A nanobody against a C-type lysozyme inhibitor domain-containing protein

The starting design is a 125-residue nanobody that meets its target, a C-type lysozyme inhibitor domain-containing protein, with all three of its CDR loops.

Starting binder: QVQLVESGGGLVQTGGSLRLSCAASGRTSSIRLMGWFRQAPGKEREFVSSIYRATGRTFYANSVKGRFTISRDNAKNTVYLQMNSLKAEDTAVYYCAAQEGIFGLLMEPQGYDYWGQGTQVTVSS

Target: MAPTSIRLPEPFIGRWDASPEACKATSEMRLIITQTGLTFWESAGRISAVTITRPDDVTVQADFSGEGEQWQRRLHLVLSADNQTLTIDDGKGGVRKRCP

Predicted structure:
Amino acid sequence: MAPTSIRLPEPFIGRWDASPEACKATSEMRLIITQTGLTFWESAGRISAVTITRPDDVTVQADFSGEGEQWQRRLHLVLSADNQTLTIDDGKGGVRKRCP
Amino acid sequence: QVQLVESGGGLVQTGGSLRLSCAASGRTSSIRLMGWFRQAPGKEREFVSSIYRATGRTFYANSVKGRFTISRDNAKNTVYLQMNSLKAEDTAVYYCAAQEGIFGLLMEPQGYDYWGQGTQVTVSS
């Protein structure tokens, strides 16, 4: 069983969007990941737990709010080998590129 | 588990109107966003409209803005698509869809967790 913590591997941290071009706009794919949270276009999650399967393969538990709703969700985050592509929930949560 | 059932499709002449309904049942409290997609023969499923459950904020594809109106009735777990000024290019199977979270992808089919069986809309001239 992988260790549980509230600290993400550093390569997950940063700005993500659909493409490098989208990084400059209000894209619905925008995502900002910090050690404390995930900020999507119209929702934000406060990280409550991180389970690390591999340095590039983690599960994040977070308390989300957005558009008048609140909910809890686990998200599976996987990085590509070059740390430039982020896949959430095997693609159901989108595939994003790192912003410069 | 959530089930989505569409109704209200049919045959209508150009310039006419139809109202589609989509009733959600099951564990509907998990749904944050509902919407409509459509698929014409030989084409990919495309975004039409969506609405946030709690705030009622709406979104529309450019091709339907001003002609289609999405609304919801949370007490009935139902969303509606009022389609006015229908054109031949609106002919398609219309699918209801629902998303459990708000993670973007409101215009992309992969962002939606649940789908209805679809209802045919045919616009004849």

Numbering is sequential along each chain and follows no antibody scheme. Binder Arg32 in CDR1 and Tyr52, Ala54, Thr55 and Arg57 in CDR2 face an acidic patch formed by target Glu42, Glu67 and Glu69. In CDR3, Ile102 lies against target Trp71, Phe103 meets a largely hydrophobic patch around target Phe40, and residues 105 to 108 run past target Glu28, Met29 and Trp41. Every verdict on binding comes from a computed assessment of a predicted structure, and neither is measured. Each round makes replacements in the baseline, the best design so far.

Q: Does p.Tyr52Leu/p.Leu106Asn enhance binding to the target?

A: No, it is predicted to reduce binding greatly. In the baseline, Tyr52 hydrogen-bonds to target Glu42 and rests against Glu67, while binder Leu106 covers target Trp41. The variant cannot be placed reliably. Leucine lacks the hydroxyl and asparagine is a polar substitute for a greasy contact, so either could be responsible.

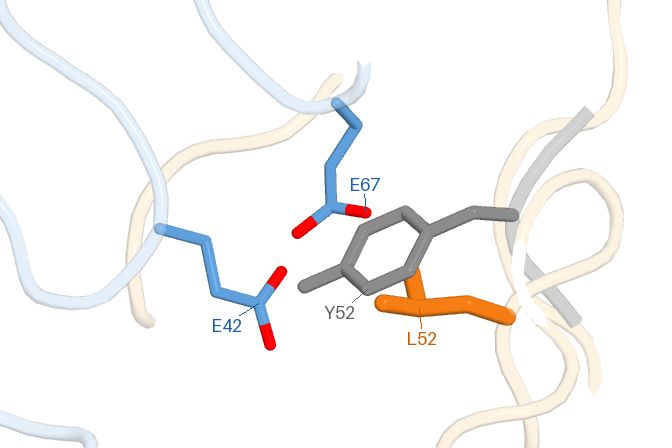
Binder p.Tyr52Leu beside target Glu42 and Glu67, with the old side chain gray, the new one orange and target residues blue. Only one of the repeated predictions is pictured each time, with dashes for its possible hydrogen bonds; the text follows the consensus of the predictions, so the two can differ.

Q: After p.Phe103Ser, does the binder hold the target more or less tightly?

A: Less tightly, the prediction suggests. Phe103 nestles against target Phe40, Phe64, Arg73 and Leu75, and its backbone hydrogen-bonds to Arg96. No dependable arrangement emerges with serine, which is probably too small and polar to cover this patch.

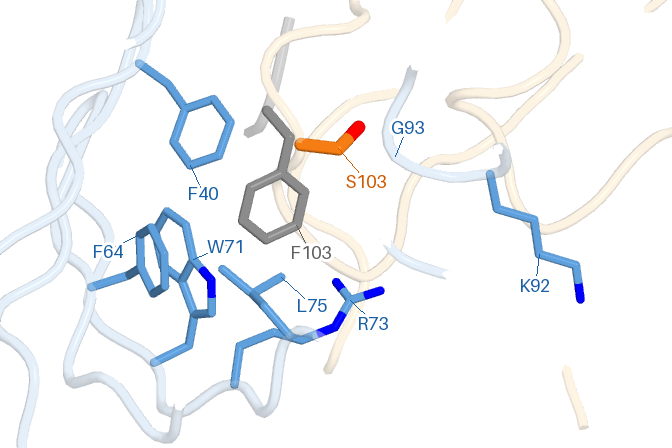
Binder p.Phe103Ser among target Phe40, Phe64, Arg73 and Leu75.

Q: Should p.Ala54Asp/p.Ile102Pro be considered a downgrade from the baseline?

A: Yes, a large predicted downgrade. Ala54 touches target Gly68 and Glu69, so aspartate would bring like charges together. Binder Ile102 hydrogen-bonds through its backbone to target Ser43, and proline would remove the amide hydrogen and constrain the loop. Both explanations are inferences, since the new contacts are uncertain.

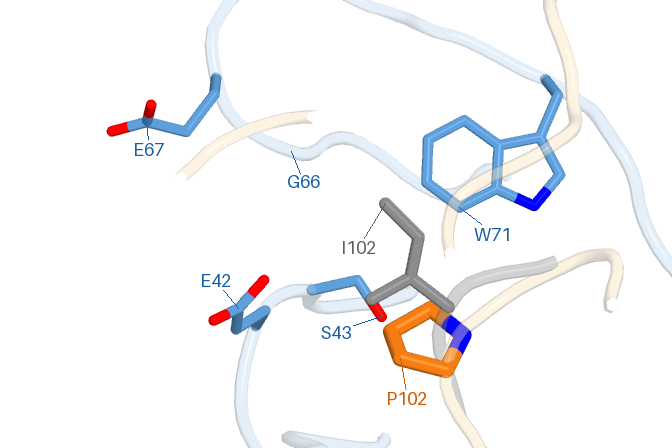
Binder p.Ile102Pro near target Glu42, Ser43, Glu67 and Trp71.

Q: Does p.Arg57Lys/p.Leu106Pro enhance binding?

A: No, computed binding falls sharply. Arg57 forms salt bridges with both target Glu42 and Glu67, which lysine's smaller charged group may struggle to span. Proline could also distort CDR3 where Leu106 meets target Trp41. The model settles on no clear complex, and the two effects cannot be separated.

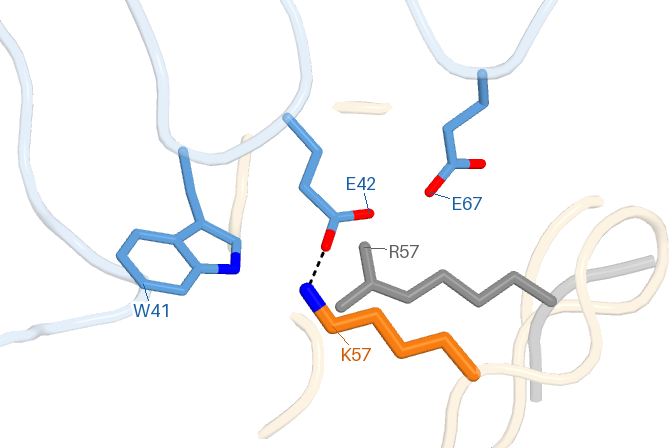
Binder p.Arg57Lys with target Trp41, Glu42 and Glu67.

Q: After p.Tyr52Ile/p.Phe103Tyr, is binding tighter or weaker?

A: Much weaker, according to the model, which leaves the binder's position in doubt. Isoleucine cannot reproduce the hydrogen bond from Tyr52 to target Glu42. Tyrosine at 103 keeps the ring but adds a hydroxyl that may fit poorly near target Phe40 and Leu75.

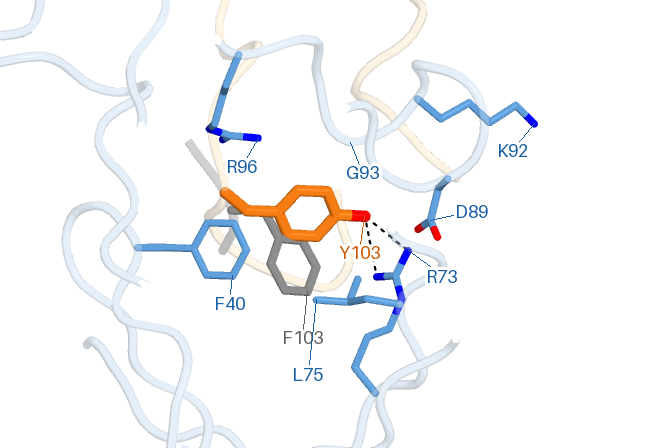
Binder p.Phe103Tyr near target Phe40, Arg73, Leu75 and Asp89.

Q: Should p.Tyr52Trp/p.Gly101Ile count as a downgrade?

A: Yes, it is a computed downgrade. Tryptophan is larger than Tyr52 and lacks the hydroxyl suited to target Glu42. Binder Gly101 only grazes target Trp71 and Arg73, and a bulky, branched isoleucine might crowd that space. Without a trustworthy structure, the cause stays open.

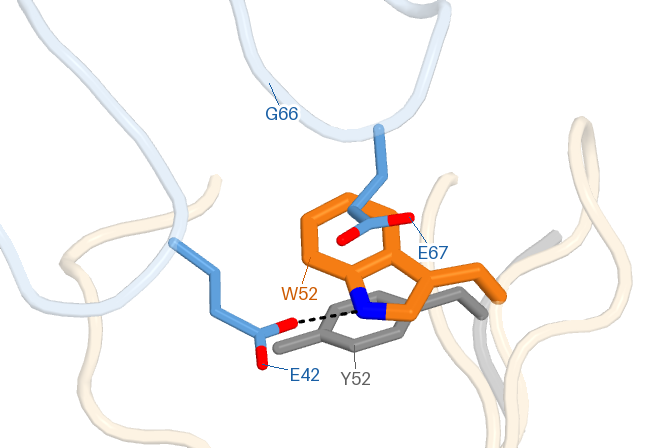
Binder p.Tyr52Trp beside target Glu42, Gly66 and Glu67.

Q: Does p.Arg57Glu enhance binding?

A: No, it greatly reduces predicted binding. The arginine that pairs with target Glu42 and Glu67 becomes an acid itself. The variant's placement is unresolved, but trading two salt bridges for repulsion is a likely explanation.

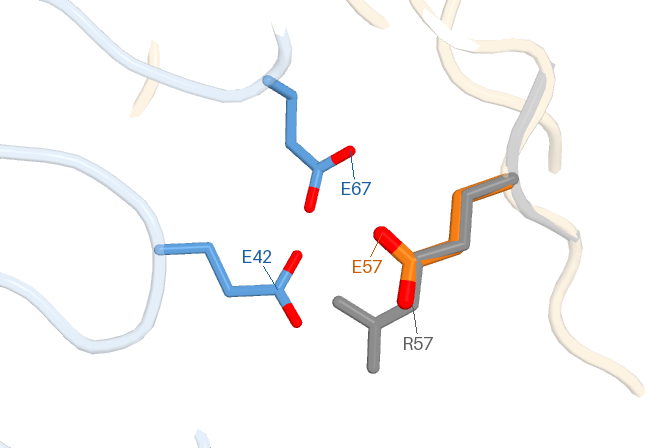
Binder p.Arg57Glu laid onto the earlier design's pose, with target Glu42 and Glu67.

Q: After p.Tyr52Thr, does the binder hold on more or less tightly?

A: Less tightly, it seems from the prediction, and the new contacts cannot be assigned. Threonine has a hydroxyl, but is probably too short to reach target Glu42 or to lie along Glu67 as the tyrosine ring does.

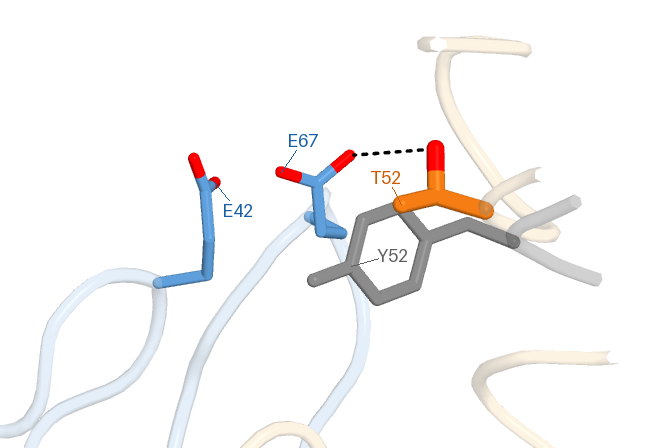
Binder p.Tyr52Thr facing target Glu42 and Glu67.

Q: Is p.Ala54Gly/p.Phe103Leu a downgrade?

A: No, it is predicted to be essentially a lateral move, so the starting design remains the baseline. Gly54 exchanges alanine's packing for a backbone hydrogen bond to target Glu69. Leu103 keeps target Phe40, Leu75 and the backbone bond to Arg96, but gives up Phe64 and Arg73. Elsewhere, backbone bonds form to target Arg73 and Glu28, while binder Leu105 leaves target Gly93. Gains and losses may cancel, and position 103 apparently need not be aromatic.

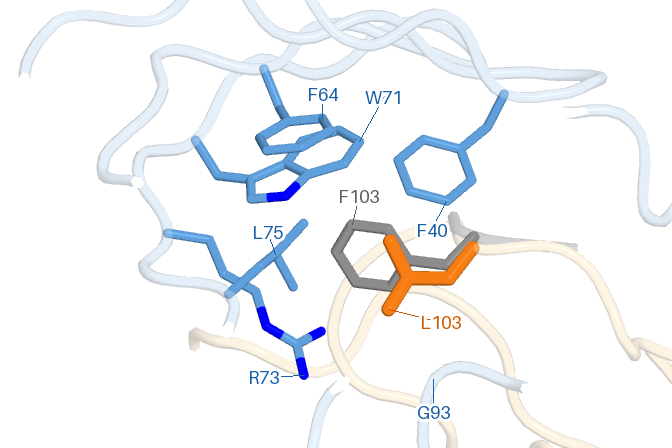
Binder p.Phe103Leu among target Phe40, Phe64, Arg73 and Leu75.

Q: Does p.Phe103Asn/p.Leu105Phe enhance binding?

A: No, modelled binding drops steeply, with no convincing fit to inspect. Asparagine offers a polar amide to the hydrophobic patch that Phe103 covers. A ring at 105 may also be too bulky where leucine meets target Met29 and Gly93, though it is not tested alone.

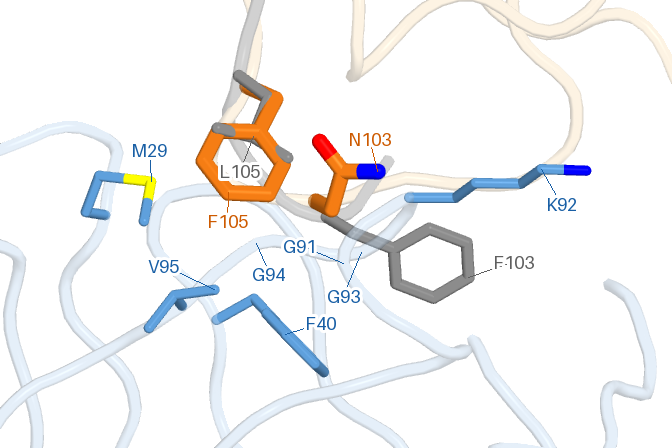
Binder p.Phe103Asn/p.Leu105Phe laid onto the earlier design's pose, near target Met29, Phe40 and Gly93.

Q: After p.Arg32Lys/p.Phe103Asp, is binding tighter or weaker?

A: Far weaker, as computed, and the geometry becomes uncertain. Arg32 forms a salt bridge with target Glu69, leans on Trp71 and hydrogen-bonds to the Gln70 backbone. Lysine keeps the charge but lacks arginine's flat, multipronged tip. Aspartate at 103 would put a charge against hydrophobic residues, which is usually costly.

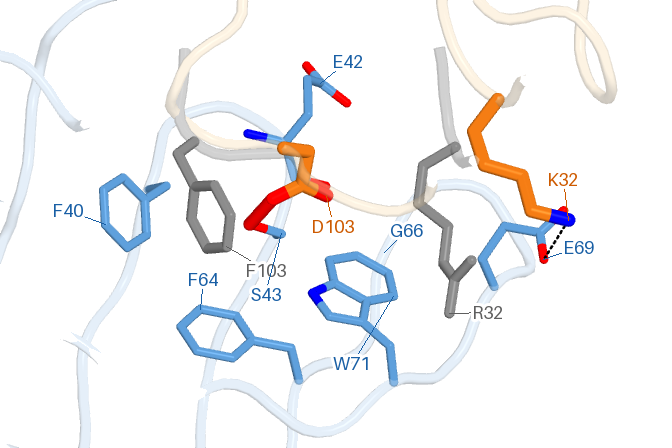
Binder p.Arg32Lys/p.Phe103Asp with target Phe40, Phe64, Glu69 and Trp71.

Q: Should p.Phe103Leu/p.Glu108Tyr be considered a downgrade?

A: No, it is a predicted upgrade and becomes the baseline. Glu108 holds a negative charge close to target Glu28, whereas neutral Tyr108 lies against both Glu28 and Met29. Leu103 contacts target Phe40, Phe64 and Arg73. The backbones of binder Leu106 and Met107 gain hydrogen bonds to target Glu28, although Arg32 loses its bond to target Gln70. Relief of repulsion is a plausible reason, given that Leu103 also appears in the earlier lateral move, but neither replacement is isolated.

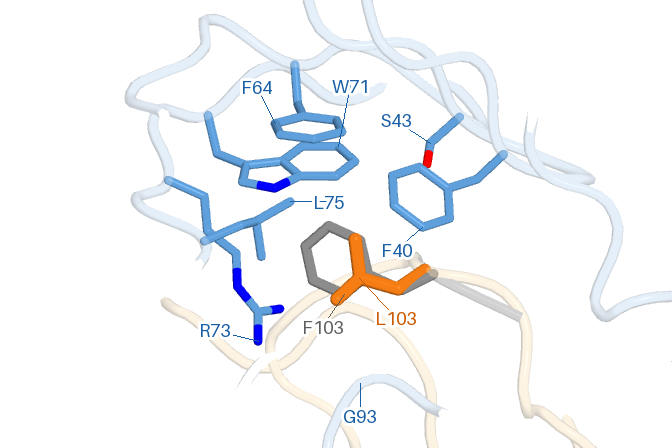
Binder p.Phe103Leu with target Phe40, Phe64, Trp71 and Arg73.

Q: Does p.Ile102Leu enhance binding?

A: Yes, it greatly enhances predicted binding and is carried forward. Both isomers touch target Glu42, Glu67 and Trp71 and make a backbone bond to Ser43. With leucine, the backbones of binder Leu103 and Gly104 also hydrogen-bond to target Glu42. Moving the side-chain branch away from the backbone may let the loop settle around that acid. This apparently outweighs losing the Arg57 salt bridge to target Glu42, the Leu103 contact with target Arg73 and the Leu106 bond to target Glu28.

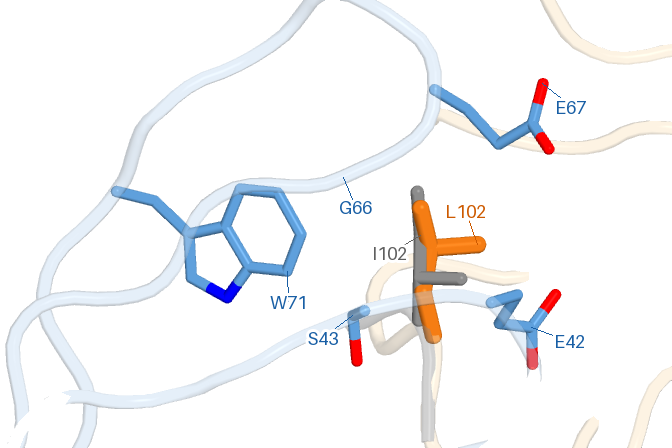
Binder p.Ile102Leu beside target Glu42, Ser43, Glu67 and Trp71.

Q: After p.Thr55Ser/p.Leu102Ile, does the binder hold on more or less tightly?

A: Much less tightly, the model suggests. Ser55 preserves threonine's contacts with target Glu67 and adds a backbone hydrogen bond. With isoleucine back at 102, the Arg57 bridge to target Glu42 and the Leu106 and Met107 bonds to target Glu28 are present again, but binder residues 103 and 104 lose their bonds to Glu42. This mirrors the previous round, making position 102 the likelier cause.

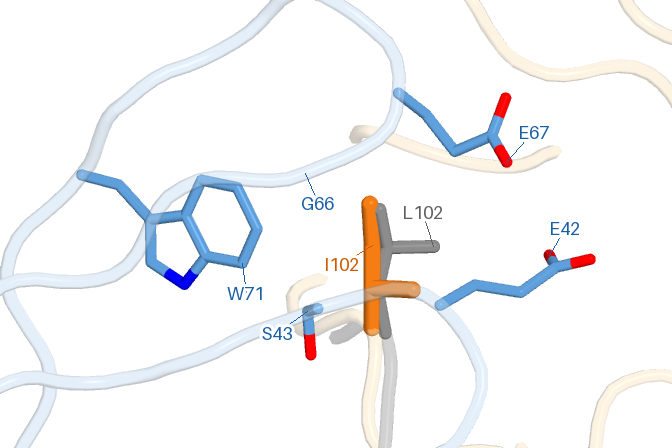
Binder p.Leu102Ile beside target Glu42, Ser43, Glu67 and Trp71.

Q: Should p.Met107Phe count as a downgrade?

A: No, it is computed to be about level, and the baseline stays. Met107 only brushes target Glu28, while phenylalanine rests against it more fully. Extra nonpolar contact with an acidic side chain seems to be worth little by itself.

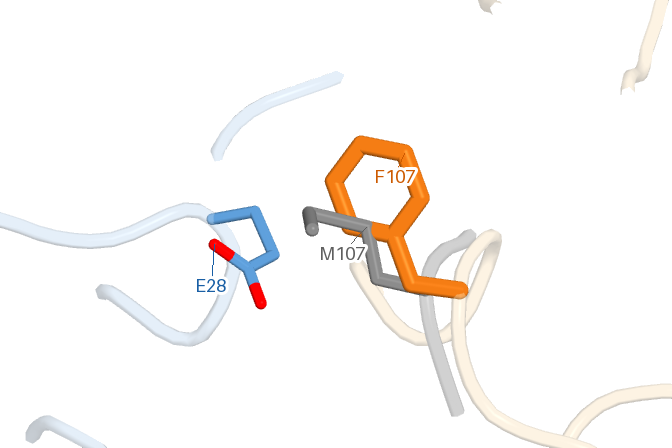
Binder p.Met107Phe next to target Glu28.

Q: Does p.Thr55Asn/p.Gly104His enhance binding?

A: No, a large reduction is predicted, and no reliable complex emerges. Gly104 brings its backbone close to target Glu42, where histidine may not fit. Asparagine could also disturb the hydrogen bond from Thr55 to target Glu67.

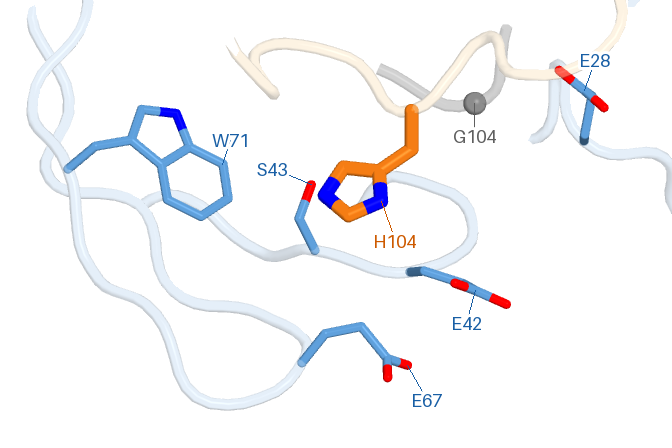
Binder p.Gly104His near target Glu28, Glu42 and Ser43.

Q: After p.Leu33Ala, is binding tighter or weaker?

A: Apparently neither; predicted binding looks unchanged, and the replacement is not kept. Neither side chain at this CDR1 position makes lasting contact with the target. CDR3 gains contacts with target Glu28 and loses one with Glu67, with no evident net effect.

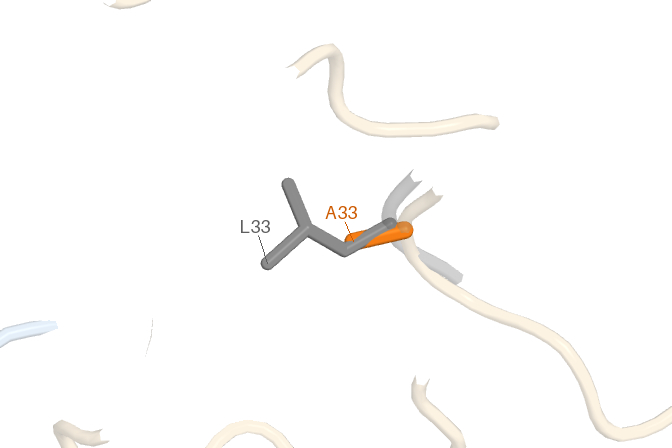
Binder p.Leu33Ala, with no target residue close enough to be drawn.

Q: Should p.Gly101Ala/p.Met107Phe be considered a downgrade?

A: No, it is a predicted upgrade, and both replacements are kept. Ala101 presses against target Arg73, which glycine scarcely reaches. Phe107 rests on target Glu28, and binder Tyr108 gains packing and a hydrogen bond there, while Tyr112 loses a backbone bond to target Lys92. Because Phe107 alone changes little, the gain probably comes from alanine's methyl group, by itself or together with the new ring.

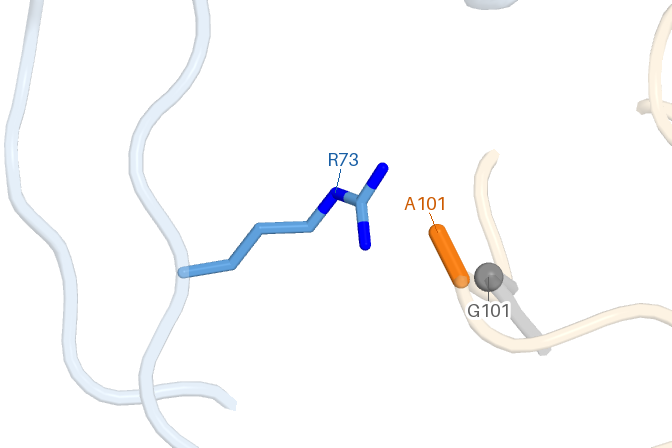
Binder p.Gly101Ala next to target Arg73.

The best design overall carries p.Gly101Ala/p.Ile102Leu/p.Phe103Leu/p.Met107Phe/p.Glu108Tyr, all in CDR3. Its interface is modelled with confidence, and it is predicted to bind far better than the start.

Final binder: QVQLVESGGGLVQTGGSLRLSCAASGRTSSIRLMGWFRQAPGKEREFVSSIYRATGRTFYANSVKGRFTISRDNAKNTVYLQMNSLKAEDTAVYYCAAQEALLGLLFYPQGYDYWGQGTQVTVSS

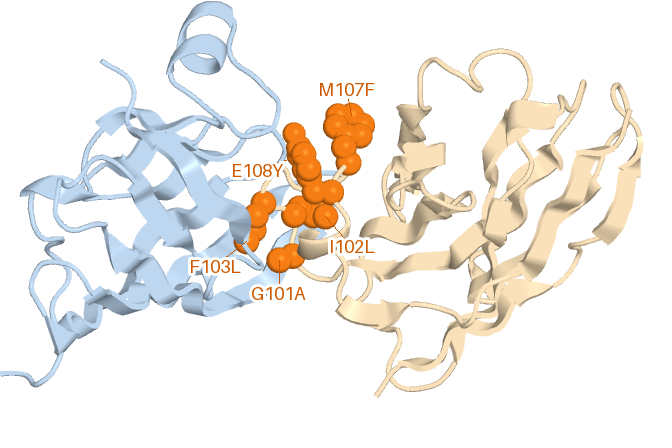
The whole final complex, with the target pale blue, the binder pale orange and side chains that differ from the start as orange spheres.

Against this target, the predictions favor positive charges and hydrogen-bond donors facing Glu42, Glu67 and Glu69. The binder supplies these through Arg32, Tyr52, Thr55 and Arg57, joined in the final model by Arg53, which pairs with target Glu69. The clearest evidence is for Tyr52 and Arg57, each of which is replaced alone at a cost.

In CDR3, they favor a small alanine at 101, leucine over isoleucine at 102, and a hydrophobic leucine or phenylalanine at 103 against target Phe40, Phe64 and Leu75. Gly104 is retained, with its backbone bonded to target Glu42, as are Leu105 and Leu106 over target Met29 and Trp41. Uncharged rings at 107 and 108 suit the surface around target Glu28 in the best combination.

The predictions argue against acids facing the target's glutamates, small polar or charged residues at 103, and giving up tyrosine at 52. Proline at 102 or 106 and bulky residues at 101, 104 or 105 also look unfavorable, although that evidence comes only from paired replacements.